The target is the BH1601 protein, with this sequence: MGQVQATTELFQWLNEQTDLTSYQIDLVDGFVFMLKKIKHHGHIRLTAPDTIHPRFWKCHDRTFGYRLMKGNRRRPAHLYKFYFDVAKVEGLLHIHKQSVSLSDKGFQFLTYSKEIQLDRLCHHIWM

The starting design is a minibinder of 64 residues: MDIIHFLAVKTFLFVKKNLDKLSPEDLLEIKNIFIDIVSRLKKGEISPDDGYEEHKRRTLAIVN

Every structure and binding outcome described here comes from computation, and none has been measured.

The binder has three helices. Helix 1 lies along the target, with Phe6 against target Leu27, His78, Leu79 and Phe82, Phe12 against target Phe11, Leu20 and Gln24, and Leu13 against target Cys122 and Ile125. Helix 2 covers the target's N-terminal helix, including Leu10 and Trp13. Helix 3 meets target Trp126 and forms a salt bridge from Asp49 to target Arg73. All changes are in the binder, and each mutant is compared with the baseline, the best design up to that point.

## Mutant 1: H5L + K31F

For H5L + K31F, predicted binding to the target is much lower. In the baseline, binder His5 hydrogen-bonds to target Tyr23, and Lys31 rests on target Leu10 and Trp13. Leucine cannot make that bond, and a rigid ring may fit poorly in place of lysine. The mutant has no reliable modelled placement, so either change could be responsible.

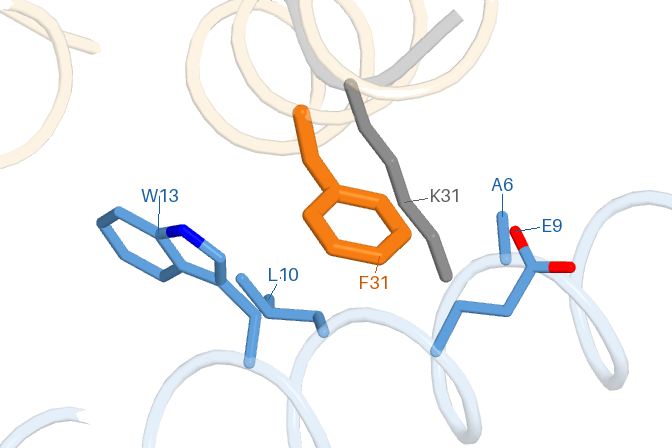
K31F beside target Ala6, Glu9, Leu10 and Trp13, with the old side chain gray, the new one orange and target residues blue. These views use one predicted model apiece and draw its polar contacts as dashes; the text counts only contacts that most of the models share.

## Mutant 2: A8I + F14V

Computed for A8I + F14V: weaker binding to the target. Binder Ile8 keeps alanine's contact with target Thr18 and adds Leu14 and Gln17. Val14, however, touches target Ile125 instead of Trp126, and binder Lys10 loses its hydrogen bond to the Ile125 backbone. The losses around the target's C-terminus may outweigh the gain.

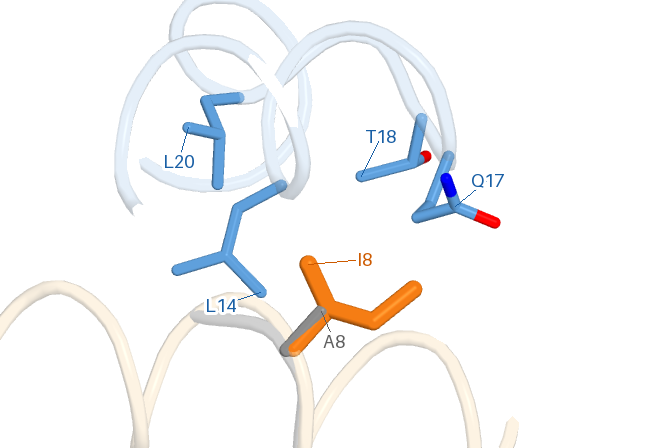
A8I with target Leu14, Gln17, Thr18 and Leu20.

## Mutant 3: L13F + F34A

Here L13F + F34A is examined, and predicted binding is enhanced. Binder Phe13 keeps leucine's contacts with target Cys122 and Ile125 and also reaches Gln24 and Leu118, while Ala34 still touches target Trp13. The larger ring at 13 plausibly fills the space between target helices better, though its effect is not isolated. Both changes enter the baseline.

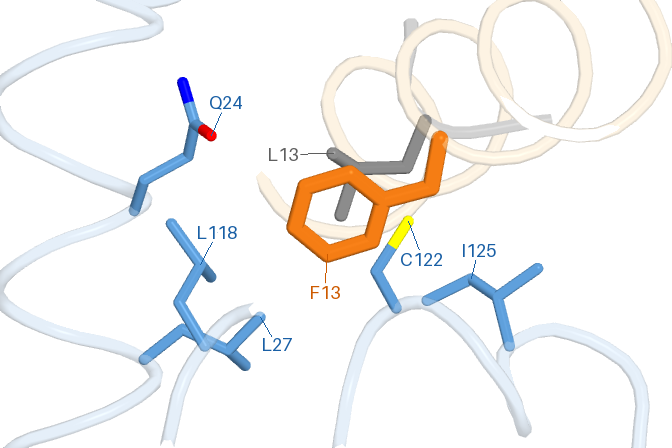
L13F among target Gln24, Leu27, Leu118, Cys122 and Ile125.

## Mutant 4: F13P + K42G

Engineered into the baseline, F13P + K42G greatly loosens predicted binding. No dependable complex emerges. The changes remove the ring lying against target Cys122 and Ile125, along with binder Lys42's hydrogen bond to target Gln17. Proline and glycine also tend to destabilize helices, so the fold itself may suffer.

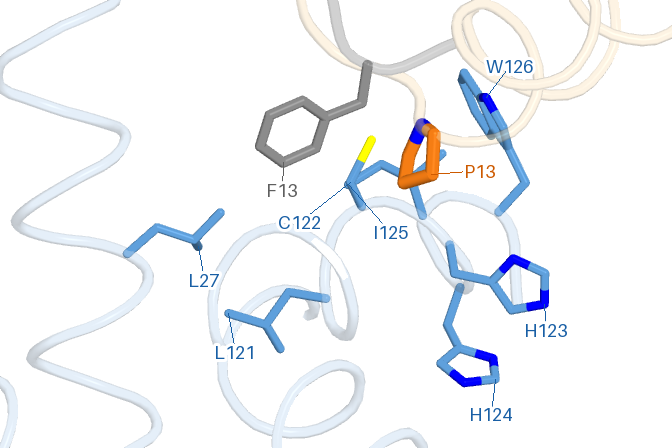
F13P laid onto the baseline pose, near target Leu27 and Leu121 through Trp126.

## Mutant 5: F6V + L27Y

For F6V + L27Y, modelled binding is far lower, and the binder's position becomes uncertain. Baseline Phe6 sits among target Tyr23, Leu27, Leu79 and Phe82, a hydrophobic pocket that valine is probably too short to fill. The binder's own Leu27 lies against target Gln3 and Ala6, where tyrosine may be too bulky.

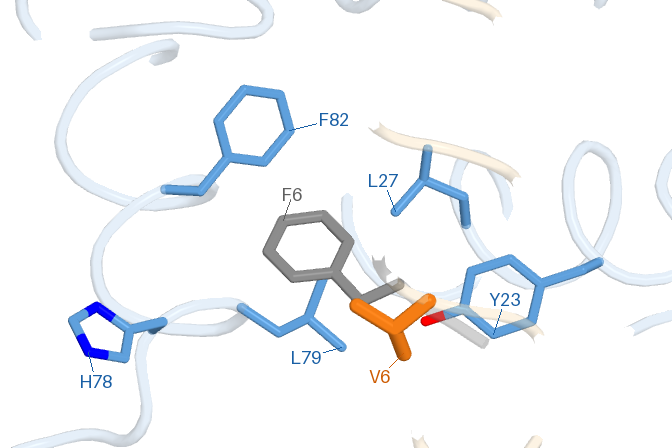
F6V laid onto the baseline pose, with target Tyr23, Leu27, His78, Leu79 and Phe82.

## Mutant 6: F13L + I35L

Computed for F13L + I35L: weaker binding. Returning binder position 13 to leucine gives up target Leu118, while Leu35 touches target Trp13 as isoleucine does. This fits a preference for the larger ring at 13, although I35L may contribute.

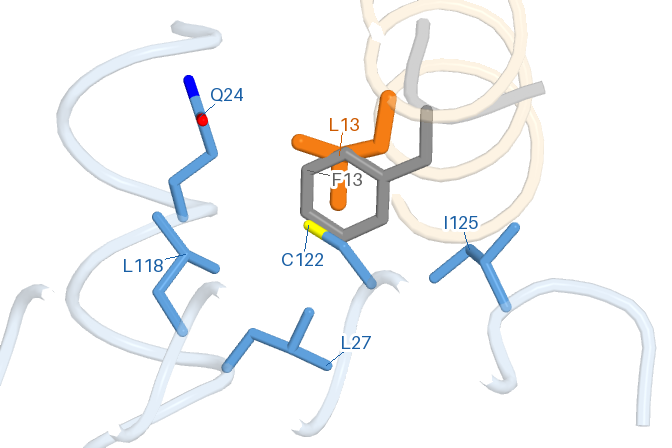
F13L among target Gln24, Leu27, Leu118, Cys122 and Ile125.

## Mutant 7: L27D + A34G

With L27D + A34G, predicted binding is sharply diminished, and no bound arrangement can be trusted. Aspartate brings a charge to where binder Leu27 meets target Gln3 and Ala6. Glycine removes the methyl group facing target Trp13 and may loosen helix 2. Either could explain the loss.

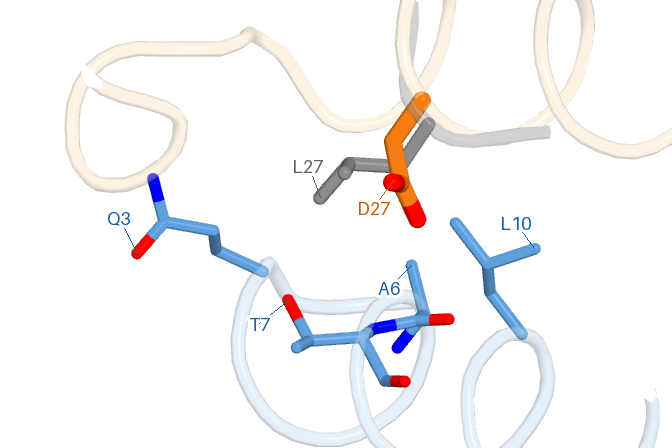
L27D laid onto the baseline pose, with target Gln3, Ala6, Thr7 and Leu10.

## Mutant 8: F12Y + A34F

Introduced into the baseline, F12Y + A34F tightens predicted binding. Binder Tyr12 stays against target Phe11 and Leu20 but no longer touches Gln24. The restored Phe34 spans target Trp13 and Leu14, whereas alanine reaches only Trp13. Fuller coverage of this hydrophobic patch may help, as may the new hydroxyl at 12. Both changes are carried forward.

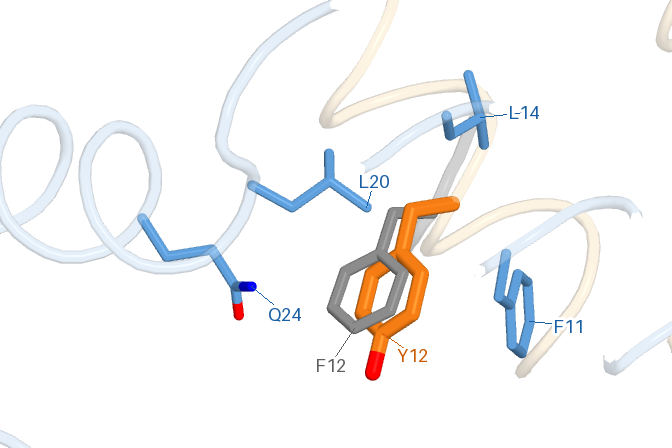
F12Y with target Phe11, Leu14, Leu20 and Gln24.

## Mutant 9: M1F

For M1F, predicted binding is lower. Binder Met1 nestles against target Tyr23, Leu27, Tyr66 and Leu79 and makes a backbone hydrogen bond to Tyr66. Phenylalanine keeps those neighbours and adds target Asp26, but the bond disappears. Flexible methionine may be better at filling the site while leaving the backbone in place.

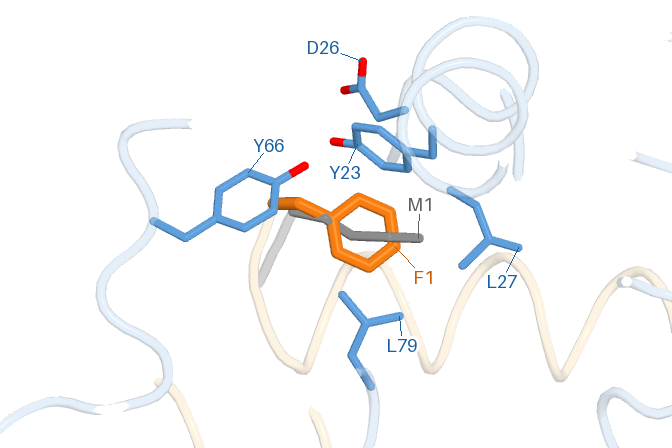
M1F with target Tyr23, Asp26, Leu27, Tyr66 and Leu79.

## Mutant 10: K31V + D49P

Computed for K31V + D49P: much weaker binding, with no credible docked structure. Valine lacks the long chain that binder Lys31 lays across target Leu10 and Trp13. Proline cannot reproduce Asp49's salt bridge to target Arg73 or its hydrogen bond to target His78, and may disturb helix 3. The two effects cannot be separated.

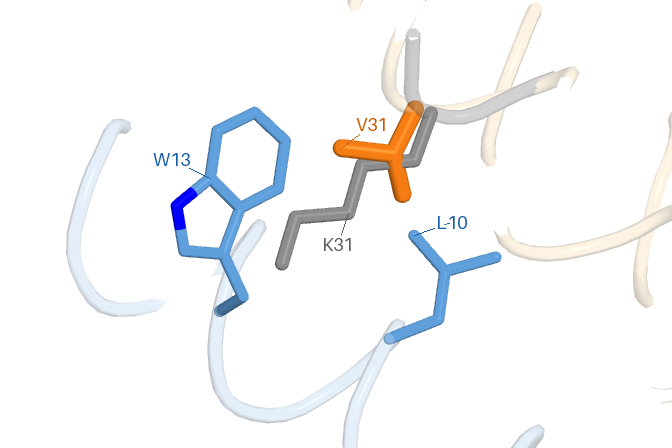
K31V beside target Leu10 and Trp13.

## Mutant 11: K56S

Here K56S is examined, and predicted binding is essentially unaffected. Binder Lys56 leans on target Trp126 and hydrogen-bonds to the backbone of target Met127. Serine loses the bond and only grazes the tryptophan, suggesting that these contacts add little. The baseline keeps lysine.

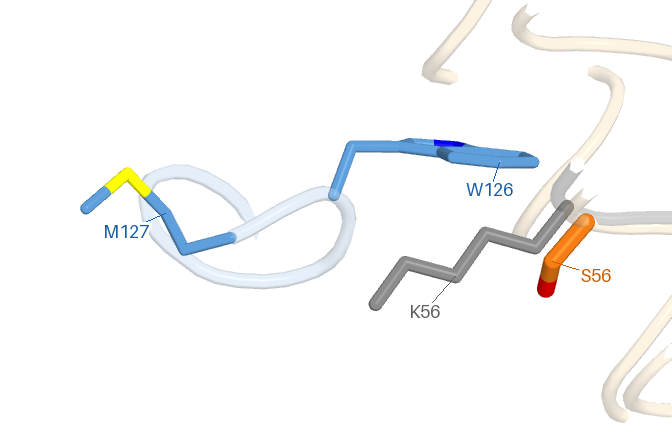
K56S beside target Trp126 and Met127.

## Mutant 12: F6I

Built into the baseline, F6I greatly loosens predicted binding. Binder Phe6 contacts target Leu27, Leu79, Phe82 and Ile125, while isoleucine merely brushes target Tyr23. Backbone hydrogen bonds from binder Met1 to target Tyr66 and from binder Lys10 to target Trp126 also vanish. This lone change implies that hydrophobicity is not enough here, and that the pocket needs the ring's reach and flat shape.

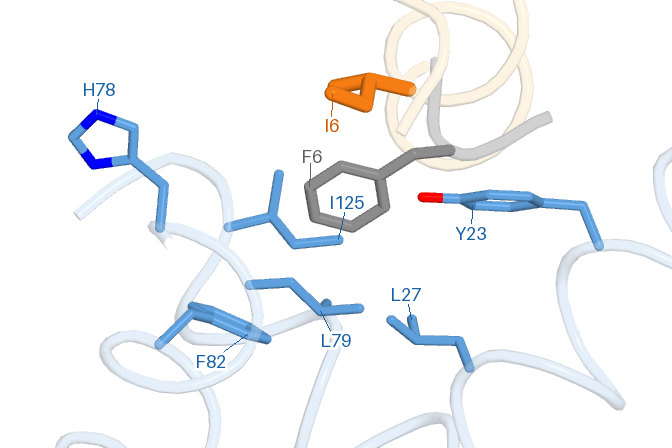
F6I among target Tyr23, Leu27, His78, Leu79, Phe82 and Ile125.

## Mutant 13: K31R + F34D

For K31R + F34D, expected binding is far lower. Binder Arg31 keeps target Leu10 but loses Trp13, and binder Asp34 keeps target Trp13 but loses Leu14. A carboxylate against this nonpolar surface is probably costly, though arginine may share the blame.

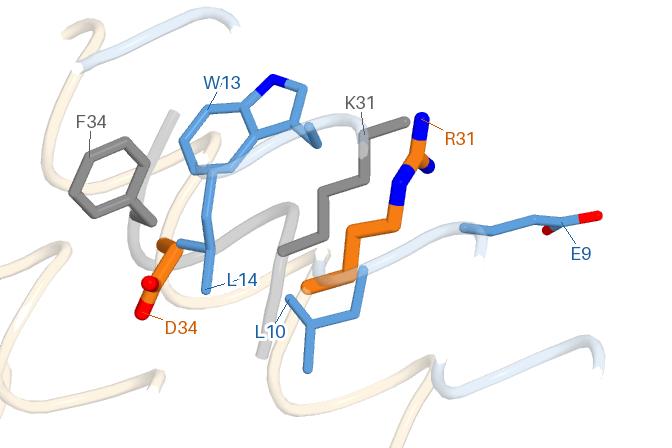
K31R + F34D with target Glu9, Leu10, Trp13 and Leu14.

## Mutant 14: M1E + F34L

Computed for M1E + F34L: weaker binding. Binder Glu1 finds no lasting partner, plausibly because its charge is unsuited to methionine's largely hydrophobic site, and Leu34 touches target Trp13 without reaching Leu14. The binder shifts, so that its Asp2 gains a salt bridge to target Arg73 while its His5 leaves target Tyr23.

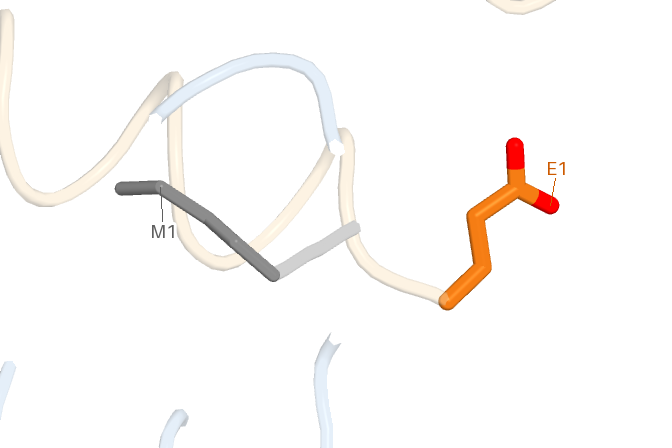
M1E with the old binder laid onto the new pose and no target residue close enough to draw.

## Mutant 15: Y12F + K56M

With Y12F + K56M, modelled binding is diminished. Binder Phe12 retains target Phe11 and Leu20, while Met56 stays on target Trp126 but cannot bond to the Met127 backbone. Since K56S loses that bond without evident cost, suspicion falls on the missing tyrosine hydroxyl. The contacts show no role for it, however, and methionine could carry its own penalty.

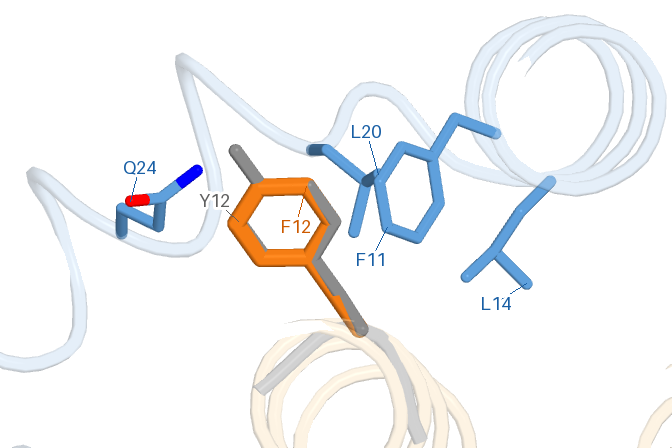
Y12F with target Phe11, Leu14, Leu20 and Gln24.

## Mutant 16: D2S

Engineered into the baseline, D2S tightens predicted binding. Aspartate and serine both only skim target Leu68, so the contacts do not explain the gain. Removing a charge or altering the start of helix 1 might be responsible. Ser2 joins the baseline.

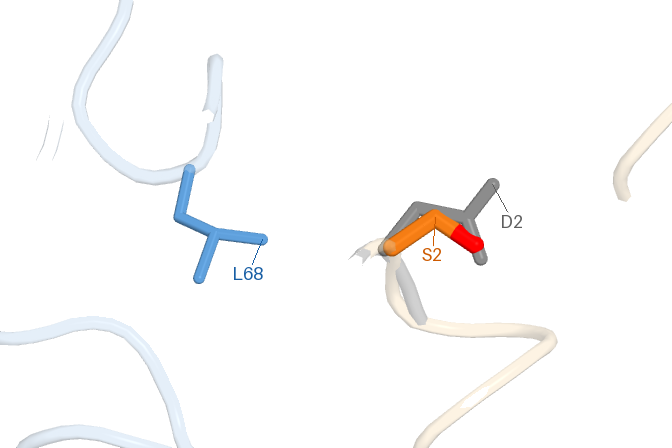
D2S near target Leu68.

## Mutant 17: L19S

For L19S, predicted binding is about steady. Binder Ser19 gives up leucine's contact with target Thr7 but keeps the backbone hydrogen bond to target Gln3, which needs no particular side chain. The leucine's bulk therefore seems dispensable, but the change is not adopted.

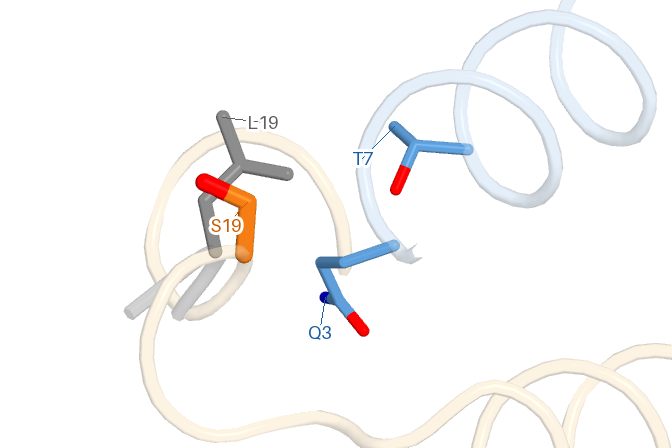
L19S near target Gln3 and Thr7.

## Mutant 18: L27F + D49H

Computed for L27F + D49H: much weaker binding. Binder Phe27 keeps target Ala6 and Thr7 but trades Leu10 for Gln3. Binder His49 hydrogen-bonds to target Arg75 and His78, while the salt bridge to Arg73 is lost. Poorer hydrophobic fit, the missing charge pair or both may account for the drop, and the baseline stands.

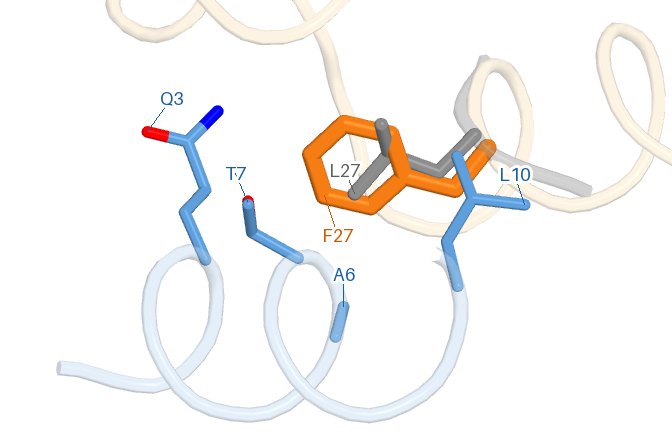
L27F with target Gln3, Ala6, Thr7 and Leu10.

## The resulting design

The best design is mutant 16, with this sequence: MSIIHFLAVKTYFFVKKNLDKLSPEDLLEIKNIFIDIVSRLKKGEISPDDGYEEHKRRTLAIVN

It differs from the start by D2S + F12Y + L13F, since position 34 has returned to phenylalanine. It is predicted to bind far better than the starting design, and its interface is modelled with confidence.

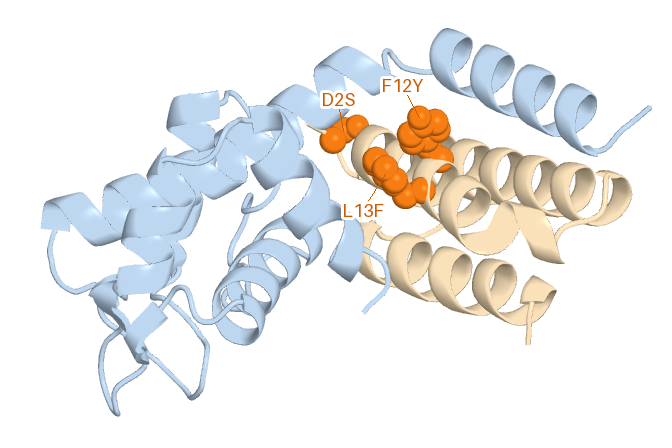
The final complex, with the target pale blue, the binder pale orange and the side chains of D2S + F12Y + L13F as orange spheres.

## What this target wants

The predictions favor an interface built around aromatic side chains on binder helix 1. The clearest case is Phe6, in the pocket formed by target Leu27, Leu79, Phe82 and Ile125. Phe13 against target Cys122 and Ile125, and Tyr12 against target Phe11 and Leu20, are also favored, though that evidence comes from paired changes. At the binder's N-terminus, single changes support methionine over phenylalanine at 1 and serine over aspartate at 2.

On helix 2, the predictions favor keeping aliphatic Leu27, long-chained Lys31 and aromatic Phe34 over the target's N-terminal helix, although alanine at 34 also appears in an improved mutant. On helix 3, they favor acidic Asp49 opposite target Arg73. These preferences also rest on paired changes. Binder positions 19 and 56 each tolerate serine.

The predictions argue most directly against a smaller, branched side chain at binder position 6. More tentatively, they disfavor negative charges at 1, 27 and 34, aromatic rings at 27 and 31, and new prolines or glycines in the helices.